# Fitting an antibody to a ubiquitin Mut7-C domain-containing protein

The site on this bacterial target, a ubiquitin Mut7-C domain-containing protein, mixes positive charges with nonpolar side chains and exposed backbone. An antibody Fv must cover all three without burying polar groups that have no partner.

Target: MRVQVRLHASLRKYLPPDALDDTVVVELKPGATVADAIAALRIPPNHAKIAVVDGKQSDLEAPLEEGQQLSLFPPLAGGC

Starting Fv: VH: EVQLVESGGGLIQPGGSLRLSCVVSGFTVSKADMSWIRQAPGKGLEWVSVIFTGGTTFYADSVKGRFTISRDSSQNTLYLQMNSLRAEDTAVYYCARDDKALDAWGQGTLVTVSS VL: DIQMTQSPSPLSASVGDRVTITCQASQDISIDVNWYQQKPGKAPKLLIHDADTLHAGVPSRFSGSGSGTDFTFTISSLQPEDIATYYCQQDLAIPFTFGGGTKVEIK

This is the structural model for those sequences.
Amino acid sequence: MRVQVRLHASLRKYLPPDALDDTVVVELKPGATVADAIAALRIPPNHAKIAVVDGKQSDLEAPLEEGQQLSLFPPLAGGC
Amino acid sequence: EVQLVESGGGLIQPGGSLRLSCVVSGFTVSKADMSWIRQAPGKGLEWVSVIFTGGTTFYADSVKGRFTISRDSSQNTLYLQMNSLRAEDTAVYYCARDDKALDAWGQGTLVTVSS
Amino acid sequence: DIQMTQSPSPLSASVGDRVTITCQASQDISIDVNWYQQKPGKAPKLLIHDADTLHAGVPSRFSGSGSGTDFTFTISSLQPEDIATYYCQQDLAIPFTFGGGTKVEIK
């Protein structure tokens, strides 16, 4: 399945050099999660913790579906 | 040429409201991540808020619930609505574009919150 | 919040000196640190992003290094126009916090 992934802030360093509008299409196995998309882009797990799927905030373990749009953001700084 | 011009600052009493504007040129405001940063007189820089290209927003805890970042693509303008202002909100407010880092800044607009 | 601790502050040096400013993060931030210059009465100006990458048009006497928690900003030969306050900033995690600043003065 194919998911469009938009990267924000410091995450943009993980975009391929030919990405348009800070967006890359990621090919994933059926049933793959947001966390799987993060891993496929080689983003360290602690660098991308906030996900928005089709305009709605999502858990990292939530499954993705064909043609969805995923936006990834840096984490909120924890517990301080 | 990239330019950002803030306006809307002034003297206001505690509890009051102001809206800051940042007119940008040389890029489309909705196609960049945009931030507000403030600097109290004689003090350091403090990040205030961001609006990302998709419209998602985040705020510093010190302003959450009182300040609202927004934009109007038709006027190429970024806004900061500031409500329930406090003396500690006194600062020069900068708008800035985030492209890898805050690579373009306005010259700032002074907000003074005082009785 | 990730705290960014700059030192020294203030810093006095002579023209031609090598100036070194350090920034320590309260947790590992990889290379996600930026450096800004602010001259009196002016807006900040980006000098370095991603720890060591010079922003376009920045003189080569400016450099950065580090990863993890300890970062260094260097002016190889201080010039009179480099009198300013310098800020580090992390952009790994929200809020994107700044260091307290280092005011560089000519002695």

Numbering runs sequentially along each chain. Antibody residues are marked heavy or light; unmarked residues are the target's. Each candidate is compared with the template, the best design so far. Every structure, gain and loss described here is a computational estimate, not a measurement.

## 1. Heavy D33F and heavy D99Y

Heavy D33 in CDR-H1 forms a salt bridge with R12, which heavy D99 in CDR-H3 only grazes. Before this pair goes on the order sheet: does it hurt binding?

Prediction: Yes, badly. No reliable pose emerges. Losing the salt bridge may matter, but so may the added bulk.

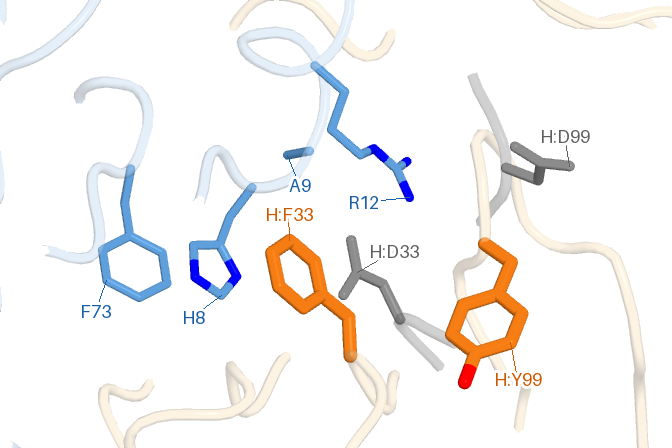
Heavy D33F and D99Y near target H8, A9, R12 and F73, with old side chains gray, new ones orange and target residues blue. Here and below, any dashes link polar atoms that lie close in one sampled model; the description keeps to bonds found in a majority of the models.

## 2. Heavy D33Y and light L92F

Heavy D33 pairs with R12, while light L92 in CDR-L3 rests against H47. Weaker or stronger with these replacements?

Prediction: Much weaker. The complex is uncertain. Tyrosine cannot supply aspartate's charge, though the light-chain ring may also contribute.

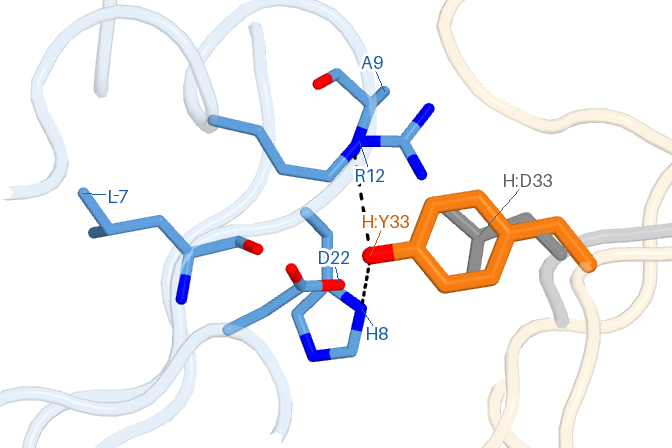
Heavy D33Y near target H8, A9 and R12.

## 3. Heavy F58Y

Heavy F58 in CDR-H2 lies against I50 and L76. Does adding a hydroxyl favour binding or disfavour it?

Prediction: It strongly disfavours it. Docking becomes uncertain, perhaps because these nonpolar neighbours offer the hydroxyl neither room nor a partner.

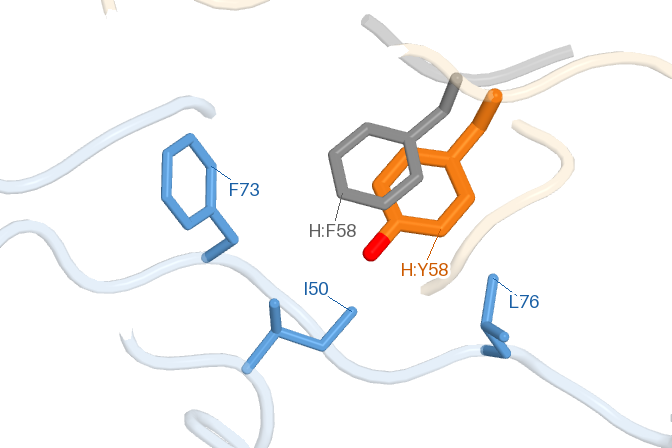
Heavy F58Y near target I50, F73 and L76.

## 4. Light I94Y and light F96Y

In CDR-L3, light I94 touches L76 and makes backbone hydrogen bonds with P75 and A77; light F96 meets P74. Does this candidate outperform the template?

Prediction: No, it underperforms. Its placement is unresolved. Either tyrosine could be too large or polar for this target loop.

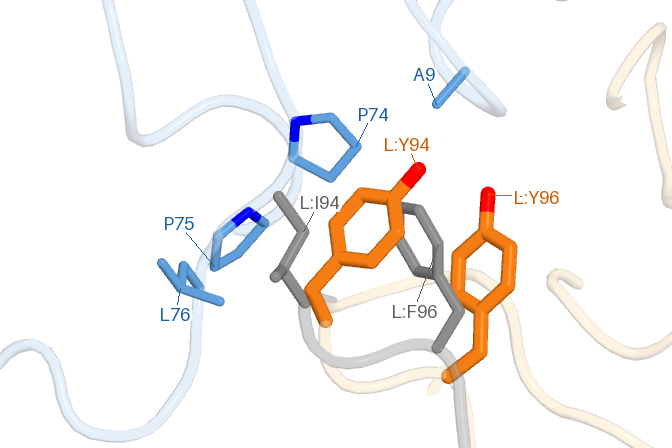
Light I94Y and F96Y near target P74, P75 and L76.

## 5. Heavy T56Y and light A93G

Heavy T56 in CDR-H2 contacts F73, and light A93 sits against P75 and A77. What affinity change is expected?

Prediction: A large decrease. No dependable arrangement appears. Tyrosine may crowd F73, or glycine may loosen CDR-L3 by removing a methyl group.

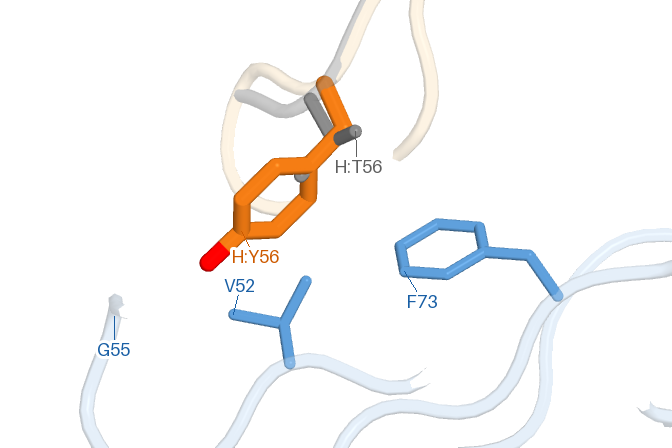
Heavy T56Y near target V52, G55 and F73.

## 6. Light D32S and light I94Y

Light D32 in CDR-L1 forms a salt bridge with K13; light I94 holds the P75–A77 stretch. Would ordering this pair cost binding?

Prediction: Yes, heavily. The pose is doubtful. Both candidates with light I94Y lose ground, and the steeper fall here may reflect the missing charge.

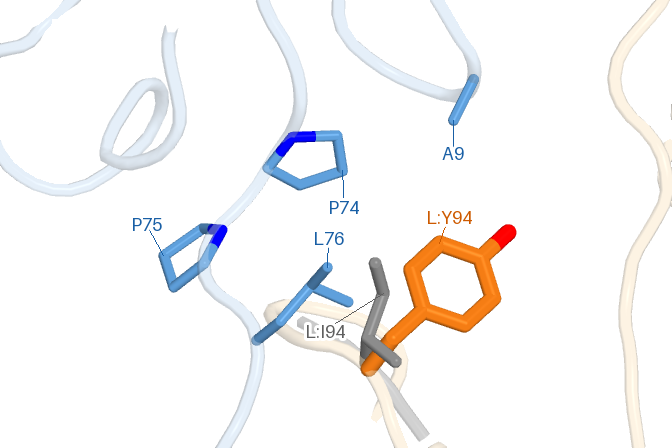
Light I94Y near target P74, P75 and L76.

## 7. Light D32E

This replacement lengthens the acid that pairs with K13. Is binding weaker or stronger?

Prediction: Weaker. The antibody cannot be placed with confidence. Charge is preserved, so aspartate's shorter reach probably matters too.

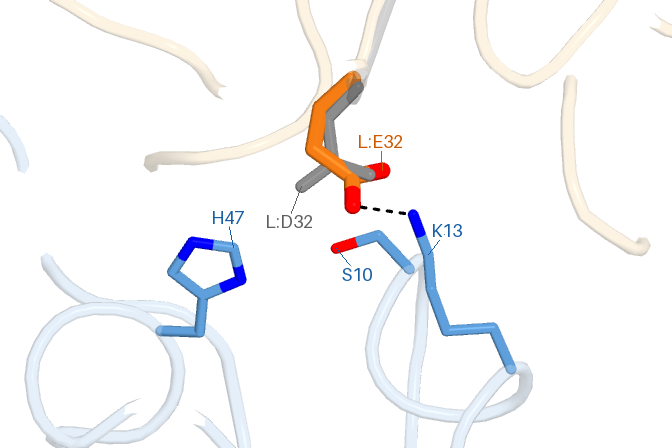
Light D32E near target S10, K13 and H47.

## 8. Light S30D and light D50E

Light S30 in CDR-L1 brushes H47, and light D50 in CDR-L2 forms a salt bridge with K13. Does this pair favour binding or disfavour it?

Prediction: It favours it. Light D30 takes up a salt bridge with K13 and lies against H47, while light E50 scarcely reaches K13. The rearranged acids may suit the lysine better. Both replacements enter the template.

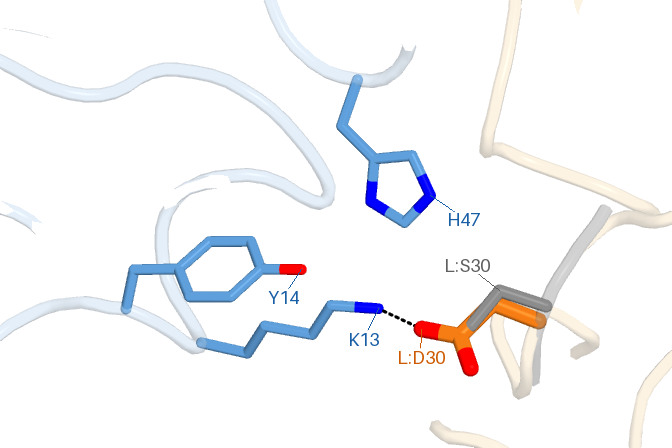
Light S30D near target K13, Y14 and H47.

## 9. Heavy F52D

Heavy F52 in CDR-H2 nestles against H8, A9 and F73. Does an aspartate here outperform the template?

Prediction: No, it falls far short. No trustworthy complex results. A small charged group probably cannot replace the ring's packing and is costly to bury.

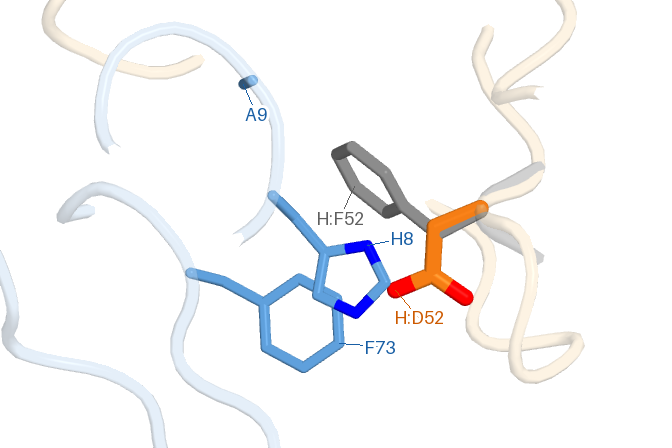
Heavy F52D, laid onto the earlier design's pose, near target H8, A9 and F73.

## 10. Light D32Y and light L92I

Light D32 touches S10 and pairs with K13; light L92 contacts H47. What is the expected affinity change?

Prediction: A steep decrease. The binding geometry is unclear. Losing the short acid is a plausible cause, though isoleucine's branching could also interfere.

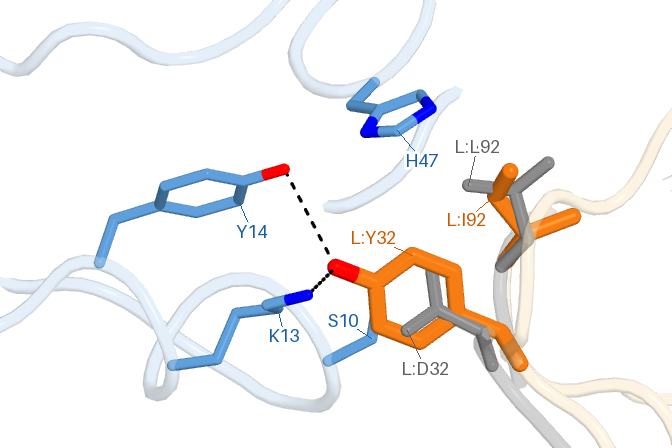
Light D32Y and L92I near target S10, K13 and H47.

## 11. Heavy D33Y and light L92I

These replacements alter the partners of R12 and H47, respectively. Before they are ordered, should we expect binding to suffer?

Prediction: Yes, severely. The pose is unreliable. Every ring tried at heavy 33 accompanies a large loss, suggesting that R12 needs this acid, but none is tested alone.

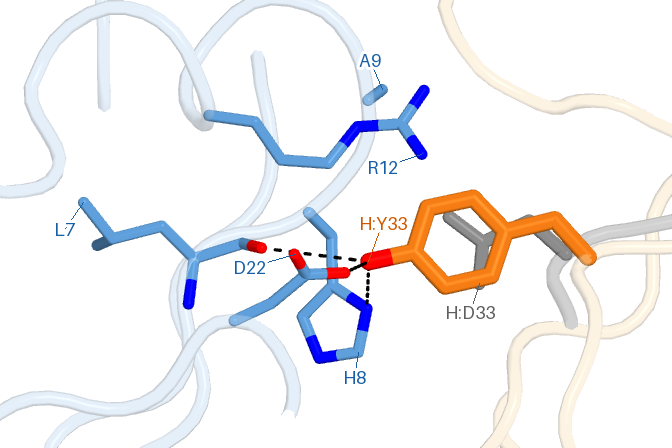
Heavy D33Y near target H8, A9 and R12.

## 12. Heavy F52Y and light D91G

Heavy F52 covers H8, A9 and F73, while light D91 in CDR-L3 has a backbone hydrogen bond with S10. Weaker or stronger?

Prediction: Far weaker. No convincing fit is found. The hydroxyl may disturb a nonpolar patch, or glycine may make the loop too flexible.

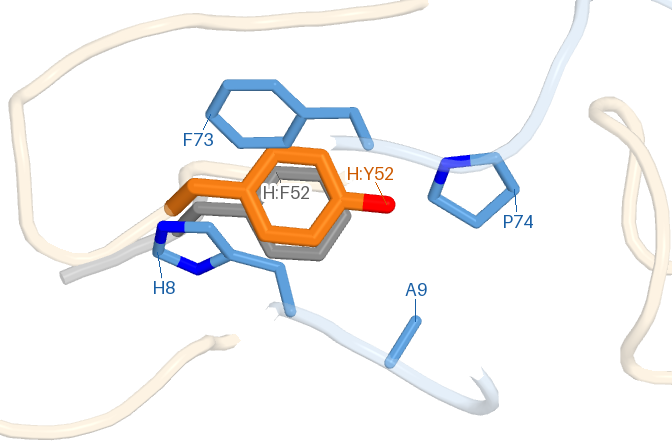
Heavy F52Y near target H8, A9 and F73.

## 13. Light I31V and light F96L

Light I31 in CDR-L1 skims K13, and light F96 leans on P74. Do smaller side chains favour binding or disfavour it?

Prediction: They sharply disfavour it. Placement is uncertain. Aromatic rings stack well on proline, so leucine may lose useful packing, although valine could share the blame.

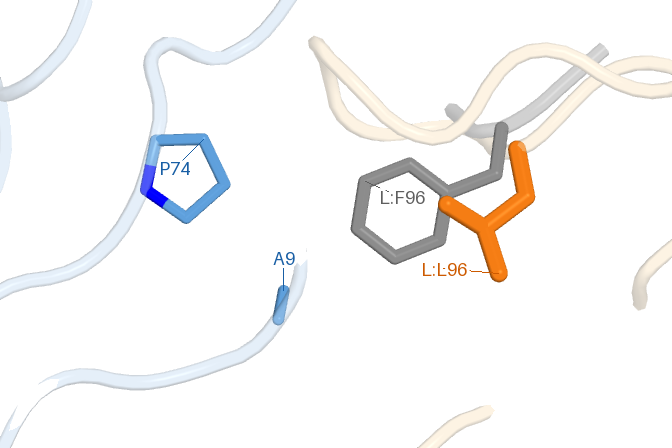
Light F96L near target A9 and P74.

## 14. Light E50D

Light E50 has only marginal contact with K13. Does restoring aspartate outperform the template?

Prediction: No, it underperforms. Light D50 touches K13 and regains its salt bridge, but light D30 loses its own. Hydrogen bonds appear from light D30 to H47 and from heavy D33 to the A9 backbone. The acids may compete for the lysine, though the contacts do not fully explain the loss.

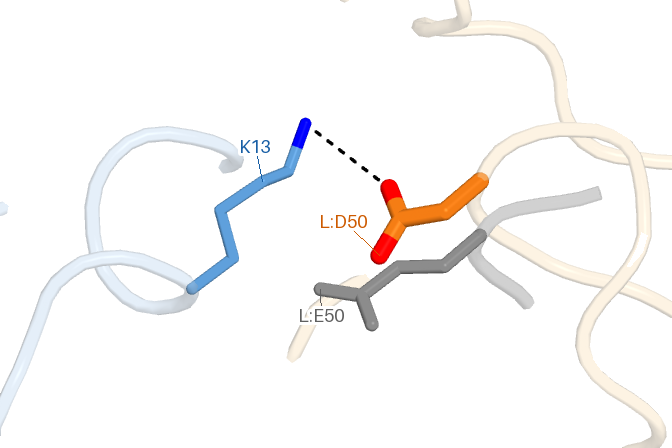
Light E50D near target K13.

## 15. Heavy D99S

Heavy D99 makes only glancing contact with R12. What affinity change is expected from serine?

Prediction: An increase. Heavy S99 gains a backbone hydrogen bond with R12. Heavy D33 and D98 already pair with that arginine, so a small neutral residue may let the loop settle with less repulsion. This candidate becomes the template.

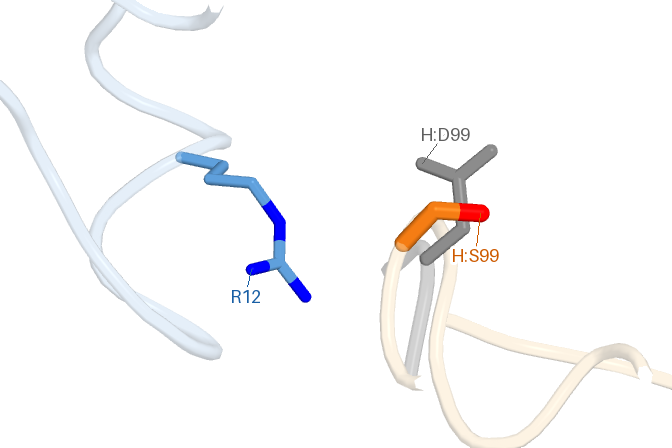
Heavy D99S near target R12.

## 16. Light I31V and light D32P

Light I31 grazes K13; light D32 pairs with it and touches S10. Would putting these on the order sheet hurt binding?

Prediction: Yes, greatly. Valine still grazes K13 and proline still touches S10, but light 32 and light D30 both lose their salt bridges. Light E50 gains one with K13, apparently too little compensation. Proline is the likelier cause, though it is not tested alone.

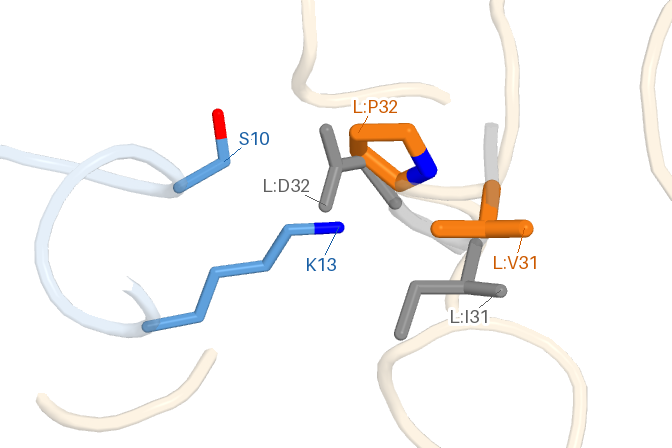
Light D32P and I31V near target S10 and K13.

## 17. Heavy T53S and heavy T56M

In CDR-H2, heavy T53 touches and hydrogen-bonds to R6, while heavy T56 contacts F73. Is this candidate weaker or stronger?

Prediction: Stronger. Serine keeps the hydrogen bond but gives up the packing, and methionine reaches V52 as well as F73. Its flexible chain may fit where a rigid tyrosine does not, though neither replacement can be credited separately. Both are kept.

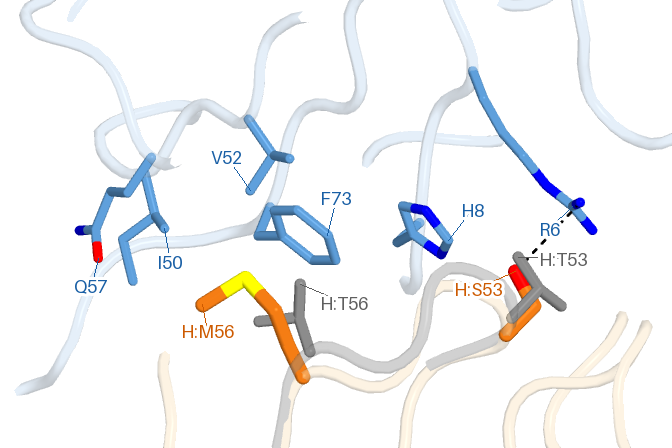
Heavy T56M and T53S near target R6, V52 and F73.

## What this target wants

The best design carries light S30D and D50E with heavy T53S, T56M and D99S. It is predicted to bind far better than the start, with a confidently modelled interface.

Final Fv: VH: EVQLVESGGGLIQPGGSLRLSCVVSGFTVSKADMSWIRQAPGKGLEWVSVIFSGGMTFYADSVKGRFTISRDSSQNTLYLQMNSLRAEDTAVYYCARDSKALDAWGQGTLVTVSS VL: DIQMTQSPSPLSASVGDRVTITCQASQDIDIDVNWYQQKPGKAPKLLIHEADTLHAGVPSRFSGSGSGTDFTFTISSLQPEDIATYYCQQDLAIPFTFGGGTKVEIK

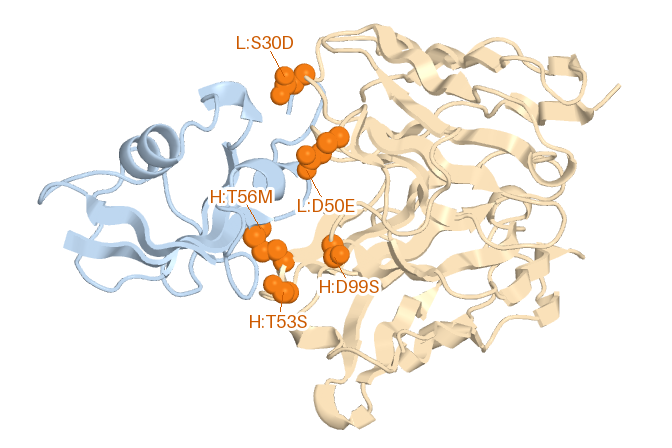
The final complex, with the target pale blue, the binder pale orange and side chains that differ from the start as orange spheres.

The predictions favour carefully placed aspartates: heavy D33 and D98 for R12, and light D30 and D32 for K13. Nearby, they prefer serine at heavy 99 and glutamate at light 50. Heavy S53 and the backbone of heavy K31 engage R6.

On the nonpolar surface, they favour phenylalanine at heavy 52 against H8 and F73, at heavy 58 against I50 and L76, and at light 96 against P74, with flexible heavy M56 spanning V52 and F73. Light 91–94 stays unchanged, gripping S10, H47 and P75–A77.

The clearest things to avoid are a charge at heavy 52, a hydroxyl on heavy F58 and a longer acid at light 32. New aromatic rings and glycines also fare poorly in the predictions, though only paired replacements test them.